Designing a nanobody against a Tf2-1 transposon protein

A phenylalanine on one of the target's strands is the landmark of this site, with valines and a tyrosine beside it and charged side chains nearby. The target is transposon Tf2-1 poly from Paramuricea clavata, possibly just one domain of it, and the binder is a 121-residue nanobody. All structures here are models, and every effect on binding is a prediction, with nothing measured.

Target sequence: MIPSEVLPRPWHTVSADLFKVNNFWYIVIADYYSKFPFVKKLNNLTATTVVNVVRSIFSEQGIPETLICDNGTQFTSAQLQDLAKRYGFRVVTSSLYYPKGPGFIERQVQTVKIKYH

Starting nanobody: EVQLVESGGGLVQPGGSLRLSCAASGSSFIVLLQAWYRQAPGKGRELVAGIYADGRTEYADSVKGRFTISRDNAKNTLYLQMNSLRPEDTAVYYCAFWIVPPGSDKVYNYWGQGTLVTVSS

Folding the sequences together gives this model.
């Protein structure tokens, strides 16, 4: 095991954000500390589509301990909470307040949702 | 296929300025996200600045007010204007694009090979 008490682990905390290009929606999920992004197209903004893309990225990259996202309805769905329970990660929703602006780099955490392990 | 080539790195004194360029070659594509990252010796790679297709920008706290990301879509070129350079800005700087080829629903990520910036007296 890599000594973990001094350094954060890669892919321990990740952030998610949405953005639109040419009438298509995309999700960016980034390692919170390195800010390395994974970007995928969303065919729609349904909870099912968001959950499937999150699952796909986590299956390839590993399961983080924490996913930070905004309070948008696509991130507060029962389907995402169920995925978090099954996979053992925690969903933390940020406030709408962004001290320096929106994006995948910085978010403020206002609400914590605790998931069963 | 898309190739990214960084240029503009070099040796500069503290307080100096440099402008990095990242030229993209290849076919038509839709650009989703462009960014500059840097990696100092013995450290992990960190985001310096990013720009979304819709024009939103983000900066690392350590460079806010000193660095400006910009682009010229007609030339498929990404820029980083670096002012008030400090020794801690010494790193290899990489550009990265996230793109979609025409008619595709797959997102591709490309990286340049890097350009060295050294800030030293």
């Amino acid at each position: 095991m890599i000594p973990s008490e001094v350094l954060p682990r890669p892919w321990h905390t990740v952030s998610a954000d949405l953005f639109k290009v040419n009438n298509f929606w995309y999700i960016v999920i980034a390692d919170y500390y390195s800010k390395f992004p994974f970007v995928k197209k969303l065919n729609n903004l349904t909870a099912t589509t968001v959950v499937n893309v999150v699952r796909s990225i986590f299956s390839e990259q590993g399961i983080p301990e924490t996913l930070i996202c905004d309070n948008g309805t696509q991130f507060t769905s029962a389907q995402l909470q169920d995925l978090a329970k099954r996979y053992g990660f925690r969903v933390v929703t940020s406030s709408l307040y962004y001290p320096k602006g929106p994006g995948f780099i910085e978010r403020q955490v206002q609400t914590v949702k605790i998931k069963y392990h | 296929e898309v190739q990214l080539v960084e240029s503009g790195g070099g040796l500069v004194q503290p307080g100096g300025s440099l402008r990095l360029s990242c030229a993209a070659s290849g076919s038509s594509f839709i650009v989703l996200l462009q960014a500059w990252y840097r990696q100092a010796p013995g450290k992990g790679r960190e985001l310096v600045a990013g720009i979304y297709a819709d024009g939103r920008t983000e900066y690392a706290d350590s460079v806010k007010g000193r660095f400006t990301i910009s682009r010229d879509n007609a030339k498929n070129t990404l820029y980083l204007q670096m002012n008030s350079l400090r020794p801690e800005d010494t790193a290899v700087y990489y550009c990265a694009f996230w793109i979609v080829p025409p008619g595709s629903d797959k997102v591709y990520n490309y990286w340049g090979q890097g350009t060295l910036v050294t800030v030293s007296s």

That phenylalanine is target F19. Numbering runs sequentially along each chain, without an antibody numbering scheme. Every mutation is in the binder, in one of its loops CDR1, CDR2 and CDR3. Each design is built on and compared with the working design, the best one so far.

1. What does Y59H+V107I, in CDR2 and CDR3, do to the starting nanobody? Prediction: Affinity is lower, and both mutations are dropped. Binder Y59 has no lasting contact with the target, whereas V107 rests against target Y26, V39 and K40. The mutant cannot be placed reliably, and this pair alone does not show which change is responsible.

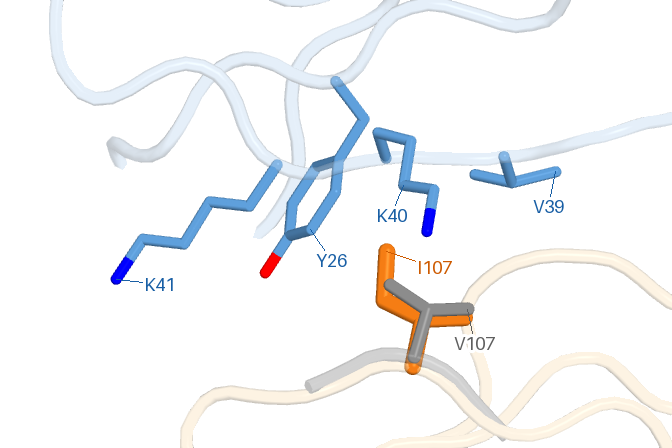
V107I overlaid on the earlier pose near target Y26, V39, K40 and K41, with the old side chain gray, the new one orange and target residues blue. Throughout, dashed lines are the polar contacts of just the one model drawn; the discussion ignores those that don't recur across predictions.

2. How does V107I fare by itself? Prediction: It scores below the starting nanobody and is set aside. The model again finds no dependable binding position, so this mutation is enough to cause a loss. Isoleucine is just one carbon larger than valine, which suggests little spare room against target Y26, V39 and K40.

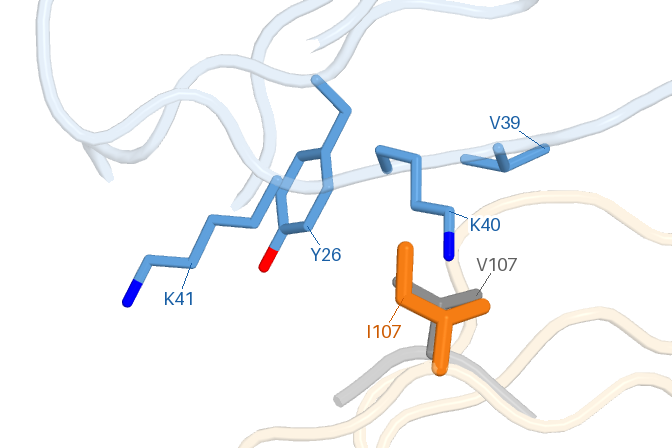
V107I overlaid on the earlier pose, beside target Y26, V39, K40 and K41.

3. What follows from E58I in CDR2? Prediction: Binding is improved, and this becomes the working design. The glutamate lies against target G103, F104 and I105, hydrogen bonding to the backbone of the last two, while isoleucine holds no consistent contact. Binder L33, L47 and Y52 also lose interactions with target F104, although binder R56 gains a hydrogen bond to the backbone of target L18. The contacts do not readily explain the gain, but shedding a charge that is costly to bury may help.

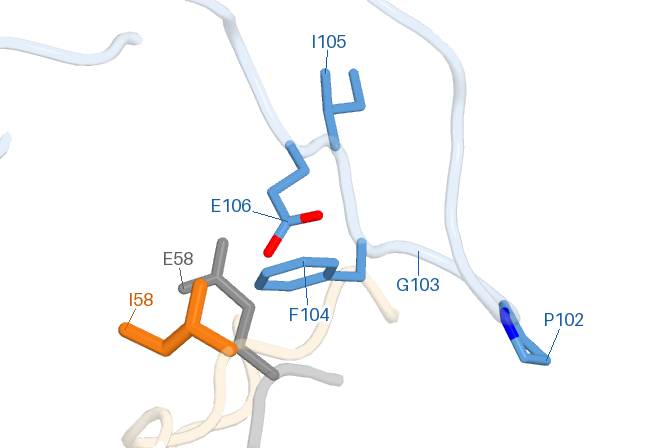
E58I beside the target stretch from P102 to E106.

4. What is the effect of A53L+V107G, in CDR2 and CDR3? Prediction: The pair is computed to be strongly unfavorable and is discarded. In the working design, binder A53 sits against target V21 and binder V107 against target V39. The mutant has no trustworthy pose. Leucine could crowd the first contact and glycine would strip the side chain from the second, but the effects cannot be separated here.

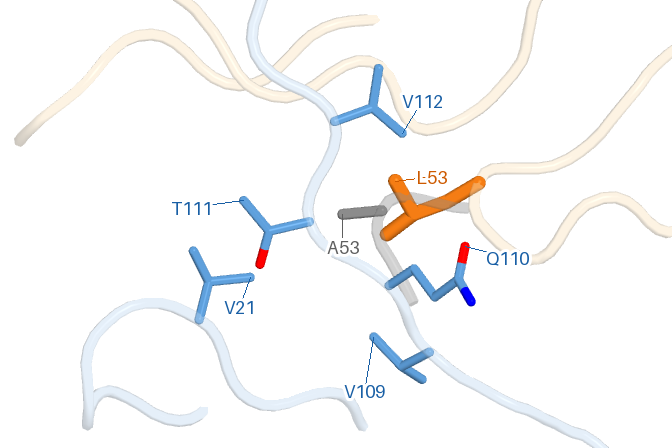
A53L with target V21 and V109 to V112.

5. How does binding respond to D54S in CDR2? Prediction: Affinity is much lower, so the aspartate stays. Binder D54 only grazes target F19, yet with serine the model cannot settle on a binding position. So faint a contact does not account for the loss. The aspartate may instead help shape its own loop.

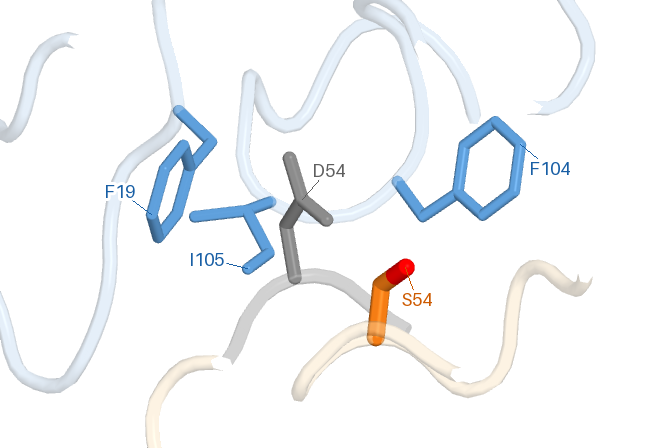
D54S near target F19, F104 and I105.

6. What does R56S, also in CDR2, do? Prediction: It is highly damaging and is not kept. Binder R56 forms a salt bridge with target D17 and a hydrogen bond to the backbone of target L18. Serine has neither the charge nor the reach of arginine, a likely reason why no reliable complex emerges.

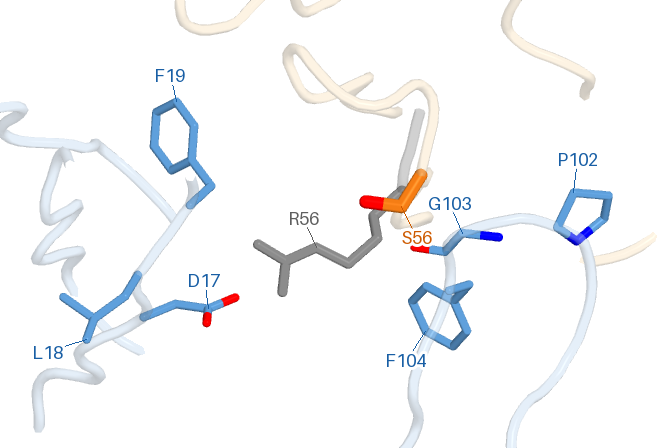
R56S overlaid on the earlier pose, with target D17, L18, F19 and P102 to F104.

7. Where does D105V in CDR3 leave the design? Prediction: It scores far below the working design, which remains as it is. Binder D105 only brushes target K41 in this model, and the valine mutant's placement is uncertain. An aspartate can attract a lysine without close packing, so the loss of that attraction may contribute.

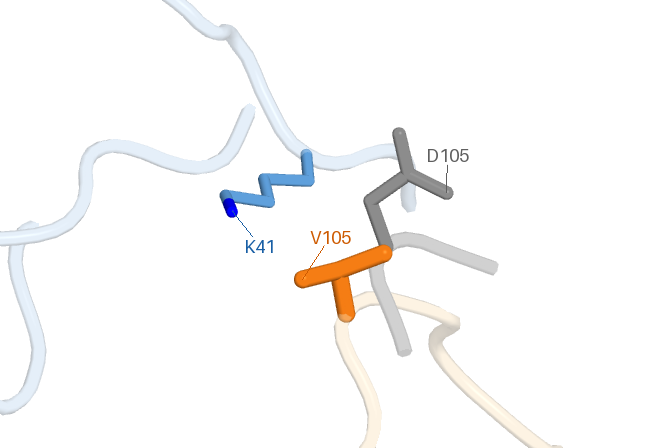
D105V and target K41.

8. What happens with I30T in CDR1? Prediction: The mutation is computed to be favorable and joins E58I in the working design. Isoleucine makes only glancing contact with target V21 and N22, whereas threonine hydrogen bonds to N22. Threonine keeps a branched shape and adds a hydroxyl, which probably suits this polar loop residue better than a purely hydrophobic side chain does.

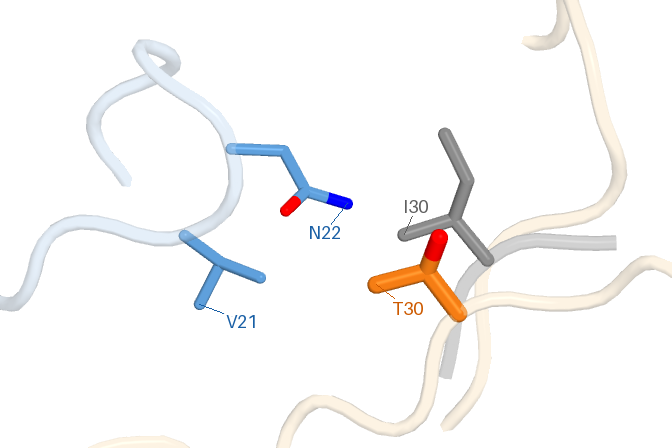
I30T beside target V21 and N22.

9. How does L32Y in CDR1 compare? Prediction: Binding is sharply reduced, and leucine is retained. Binder L32 nestles among target F19, V21 and Y26, a hydrophobic patch on the strands. With tyrosine, the model offers no credible arrangement. A long, rigid ring tipped with a hydroxyl probably fits poorly where the leucine sits.

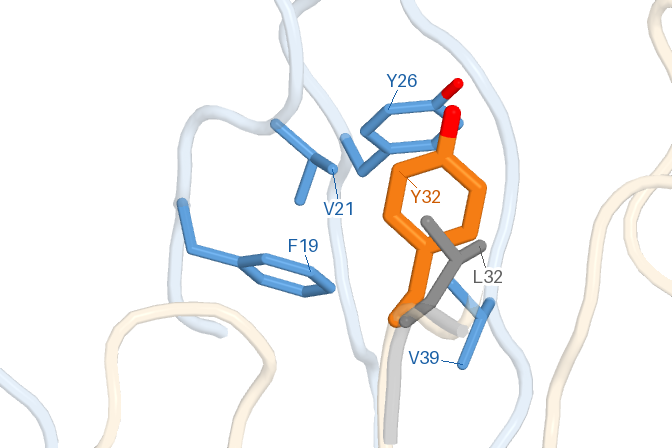
L32Y overlaid on the earlier pose, among target F19, V21, Y26 and V39.

10. What does R56H in CDR2 bring? Prediction: Affinity is lower, and arginine stays. Histidine lies against target E106, giving up the salt bridge to target D17 and the hydrogen bond to the L18 backbone. The nanobody shifts, separating binder L32 from target F19 and binder Y52 from target V28. Like serine, histidine is shorter than arginine and largely uncharged, so both results point to a need for a long, positive side chain.

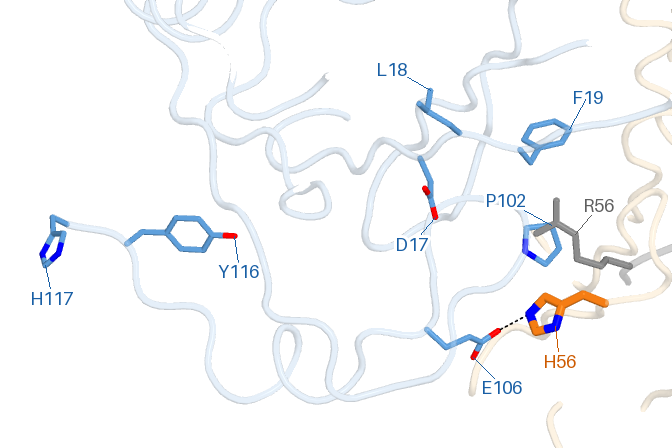
R56H with target residues including D17, L18, F19 and E106.

11. What is the result of V100I+D105Y, both in CDR3? Prediction: The combination is computed to be very unfavorable and is abandoned. Binder V100 leans on target Y26, and in the current working design D105 forms a salt bridge with target K41. The mutant cannot be positioned with any certainty. Losing the negative charge would be consistent with D105V, but the extra bulk at position 100 could also matter.

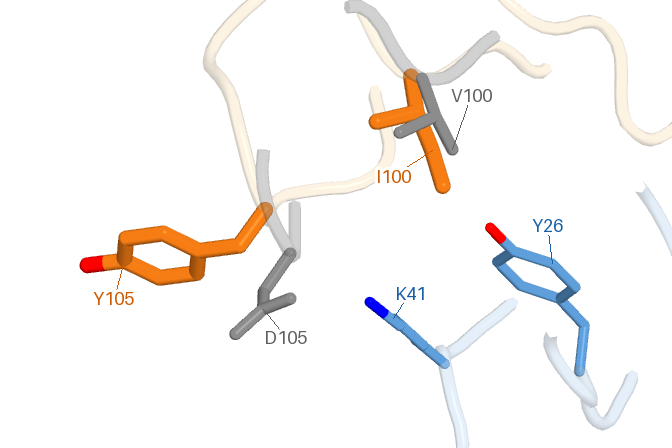
V100I+D105Y overlaid on the earlier pose, near target Y26 and K41.

12. How does another CDR3 pair, V100T+S104R, perform? Prediction: It scores below the working design and is not carried forward. The binder moves, and threonine only skims target Y26, where valine sits snugly. Position 104 has marginal contact with target K41 as either serine or arginine. Weaker hydrophobic packing or a positive charge near the lysine could be the cause, and neither is tested alone.

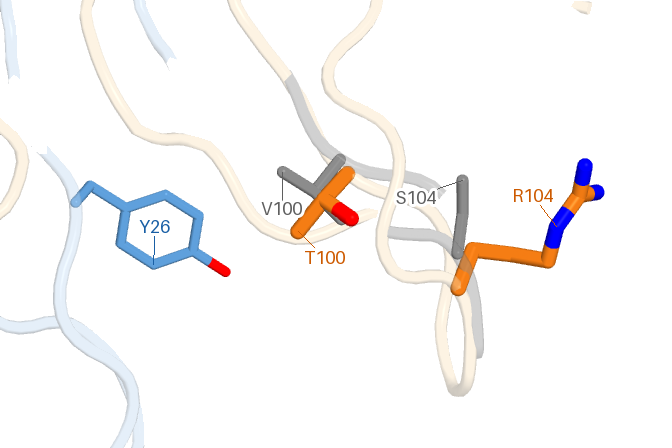
V100T+S104R with target Y26.

13. What comes of L32I+Y52V, in CDR1 and CDR2? Prediction: Binding is essentially unchanged, so the working design stands. Binder I32 keeps leucine's contacts with target F19, V21 and Y26. The pose moves, and binder position 52 trades tyrosine's contact with target V28 for valine's with F19. The hydrophobic patch appears to accept an aliphatic side chain of leucine's size, though the two mutations could be offsetting each other.

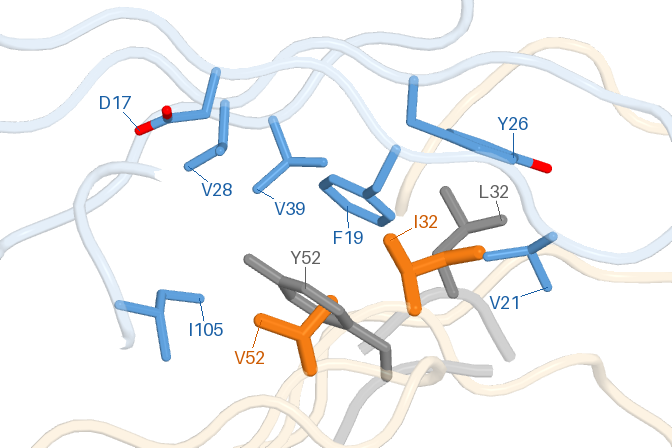
L32I+Y52V with target residues including F19, V21, Y26 and V28.

14. What does V107L in CDR3 do? Prediction: It is severely damaging, and valine is kept. Binder V107 fits against target Y26 and V39, while the leucine mutant yields no dependable complex. Isoleucine and leucine are both hydrophobic and both lower predicted binding here, so the position seems to select for size and shape.

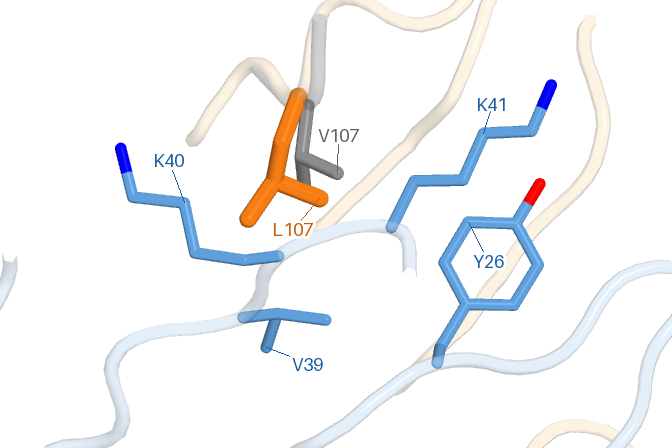
V107L overlaid on the earlier pose, beside target Y26, V39, K40 and K41.

15. What is the effect of I58Y in CDR2? Prediction: It is tolerated, with no clear gain, and isoleucine remains. Binder I58 has no persistent partner, whereas tyrosine reaches target K35. An aromatic ring can lie along a lysine's hydrocarbon stem, but the added contact brings no evident benefit in this model.

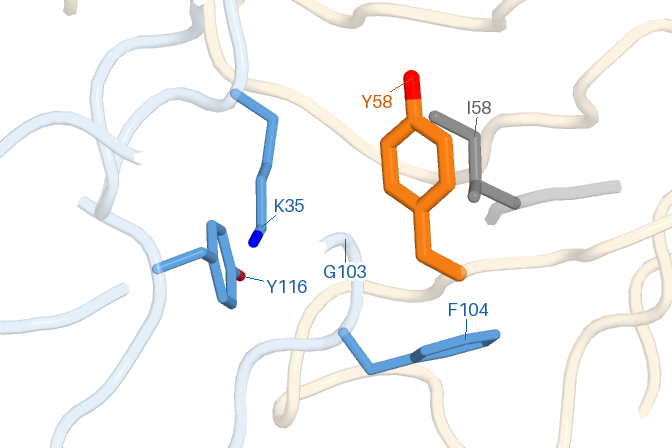
I58Y near target K35, G103, F104 and Y116.

16. And what about I58N at the same position? Prediction: Affinity is about the same, and the working design is unchanged. The nanobody repositions, with asparagine lightly touching target E106 where isoleucine has no regular contact. Aliphatic, aromatic and polar residues all perform similarly here. This suggests that E58I helps by removing glutamate, perhaps because the target's own E106 is nearby.

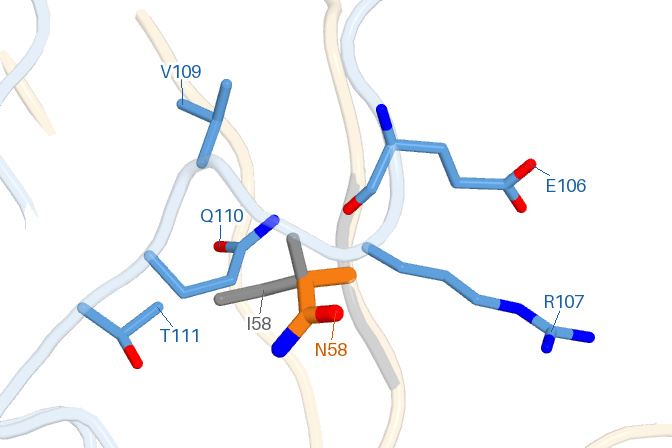
I58N, with the earlier binder overlaid on the new pose, near target E106, R107 and V109 to T111.

17. How does Y52R in CDR2 fare? Prediction: It is advantageous and enters the working design alongside E58I and I30T. Tyrosine rests on target V28, while arginine forms a salt bridge with target D17 and lies against F19. Its charged tip suits the aspartate and its long stem can cover the ring. Valine also reaches F19, in the L32I+Y52V design, with no net gain, so the salt bridge is the likelier source of improvement.

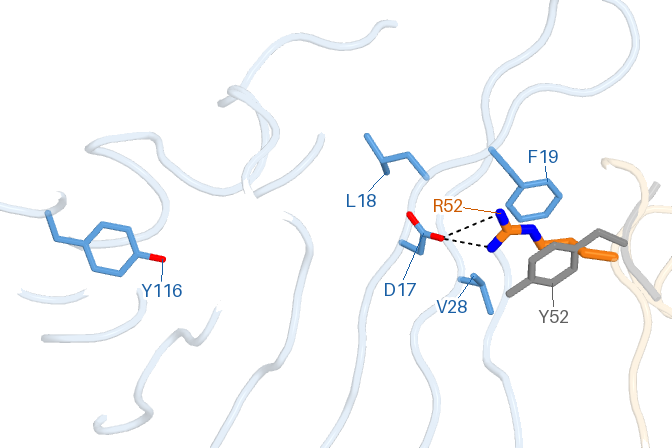
Y52R with target residues including D17, F19 and V28.

18. What does A53L in CDR2 do on its own? Prediction: Binding is greatly reduced, so alanine stays. The methyl group of binder A53 meets target V21, and with leucine the binding position becomes uncertain. There is probably too little room for a larger group. This mutation could account for the loss with A53L+V107G, leaving the effect of that glycine unknown.

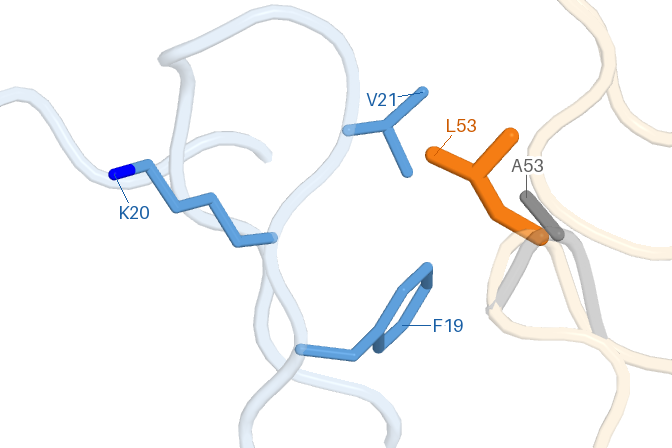
A53L overlaid on the earlier pose, beside target F19, K20 and V21.

19. What follows from G50N+P102D, in CDR2 and CDR3? Prediction: The pair scores above the working design, and both mutations are kept. Neither binder G50 nor binder P102 has a sustained contact. Afterward, N50 just reaches target K35 and D102 still has no regular partner. The pose shifts, and binder V100 loses its contact with target Y26. These contacts do not explain the gain, and neither mutation can be credited individually.

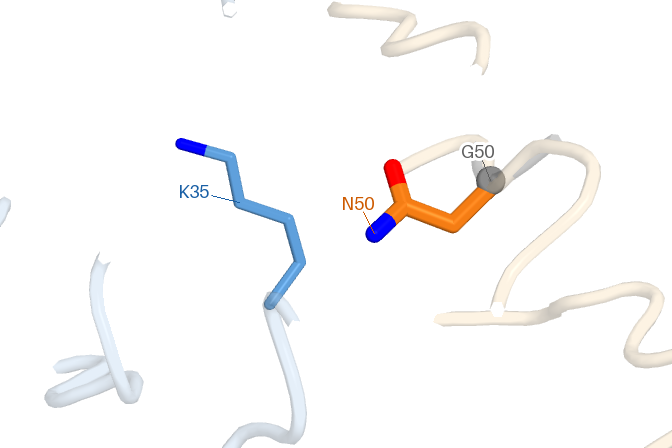
G50N, with the earlier binder overlaid on the new pose, near target K35.

The best design overall carries I30T+G50N+Y52R+E58I+P102D. Its predicted binding is far better than that of the starting nanobody, and its interface is modelled with confidence.

Final nanobody: EVQLVESGGGLVQPGGSLRLSCAASGSSFTVLLQAWYRQAPGKGRELVANIRADGRTIYADSVKGRFTISRDNAKNTLYLQMNSLRPEDTAVYYCAFWIVPDGSDKVYNYWGQGTLVTVSS

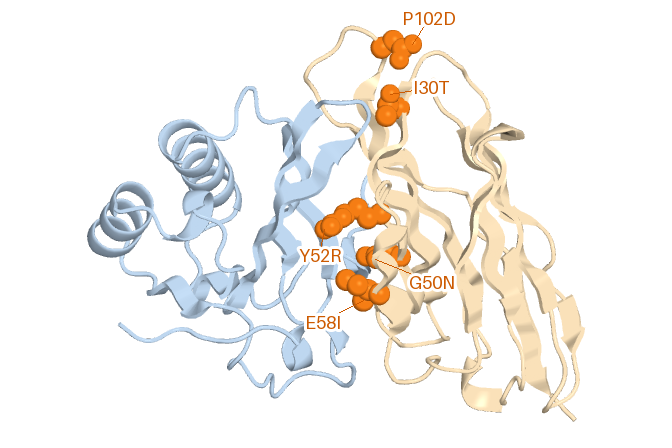
The whole final complex, with the target pale blue, the binder pale orange and the side chains that differ from the start as orange spheres.

The predictions favor a binder that combines compact hydrophobic residues with well-placed charges. Leucine at binder position 32 covers target F19, V21 and Y26, alanine at 53 meets V21, and valine at 107 meets V39. Arginines at 52 and 56 both pair with target D17, and aspartate at 105 pairs with target K41. Binder L33 and W98 rest on target P37, W98 also on F36, and framework L47 on K35 and F104, though none of these three binder positions is varied.

The models also favor threonine at 30, although its hydrogen bond to target N22 is not among the final contacts, and aspartate at 54 and the N50 and D102 pair, for reasons that remain unclear. Position 58 accepts several uncharged side chains in preference to glutamate. The changes to avoid, according to these predictions, are larger residues at 32, 53 and 107, and removal of the charges at 54, 56 and 105.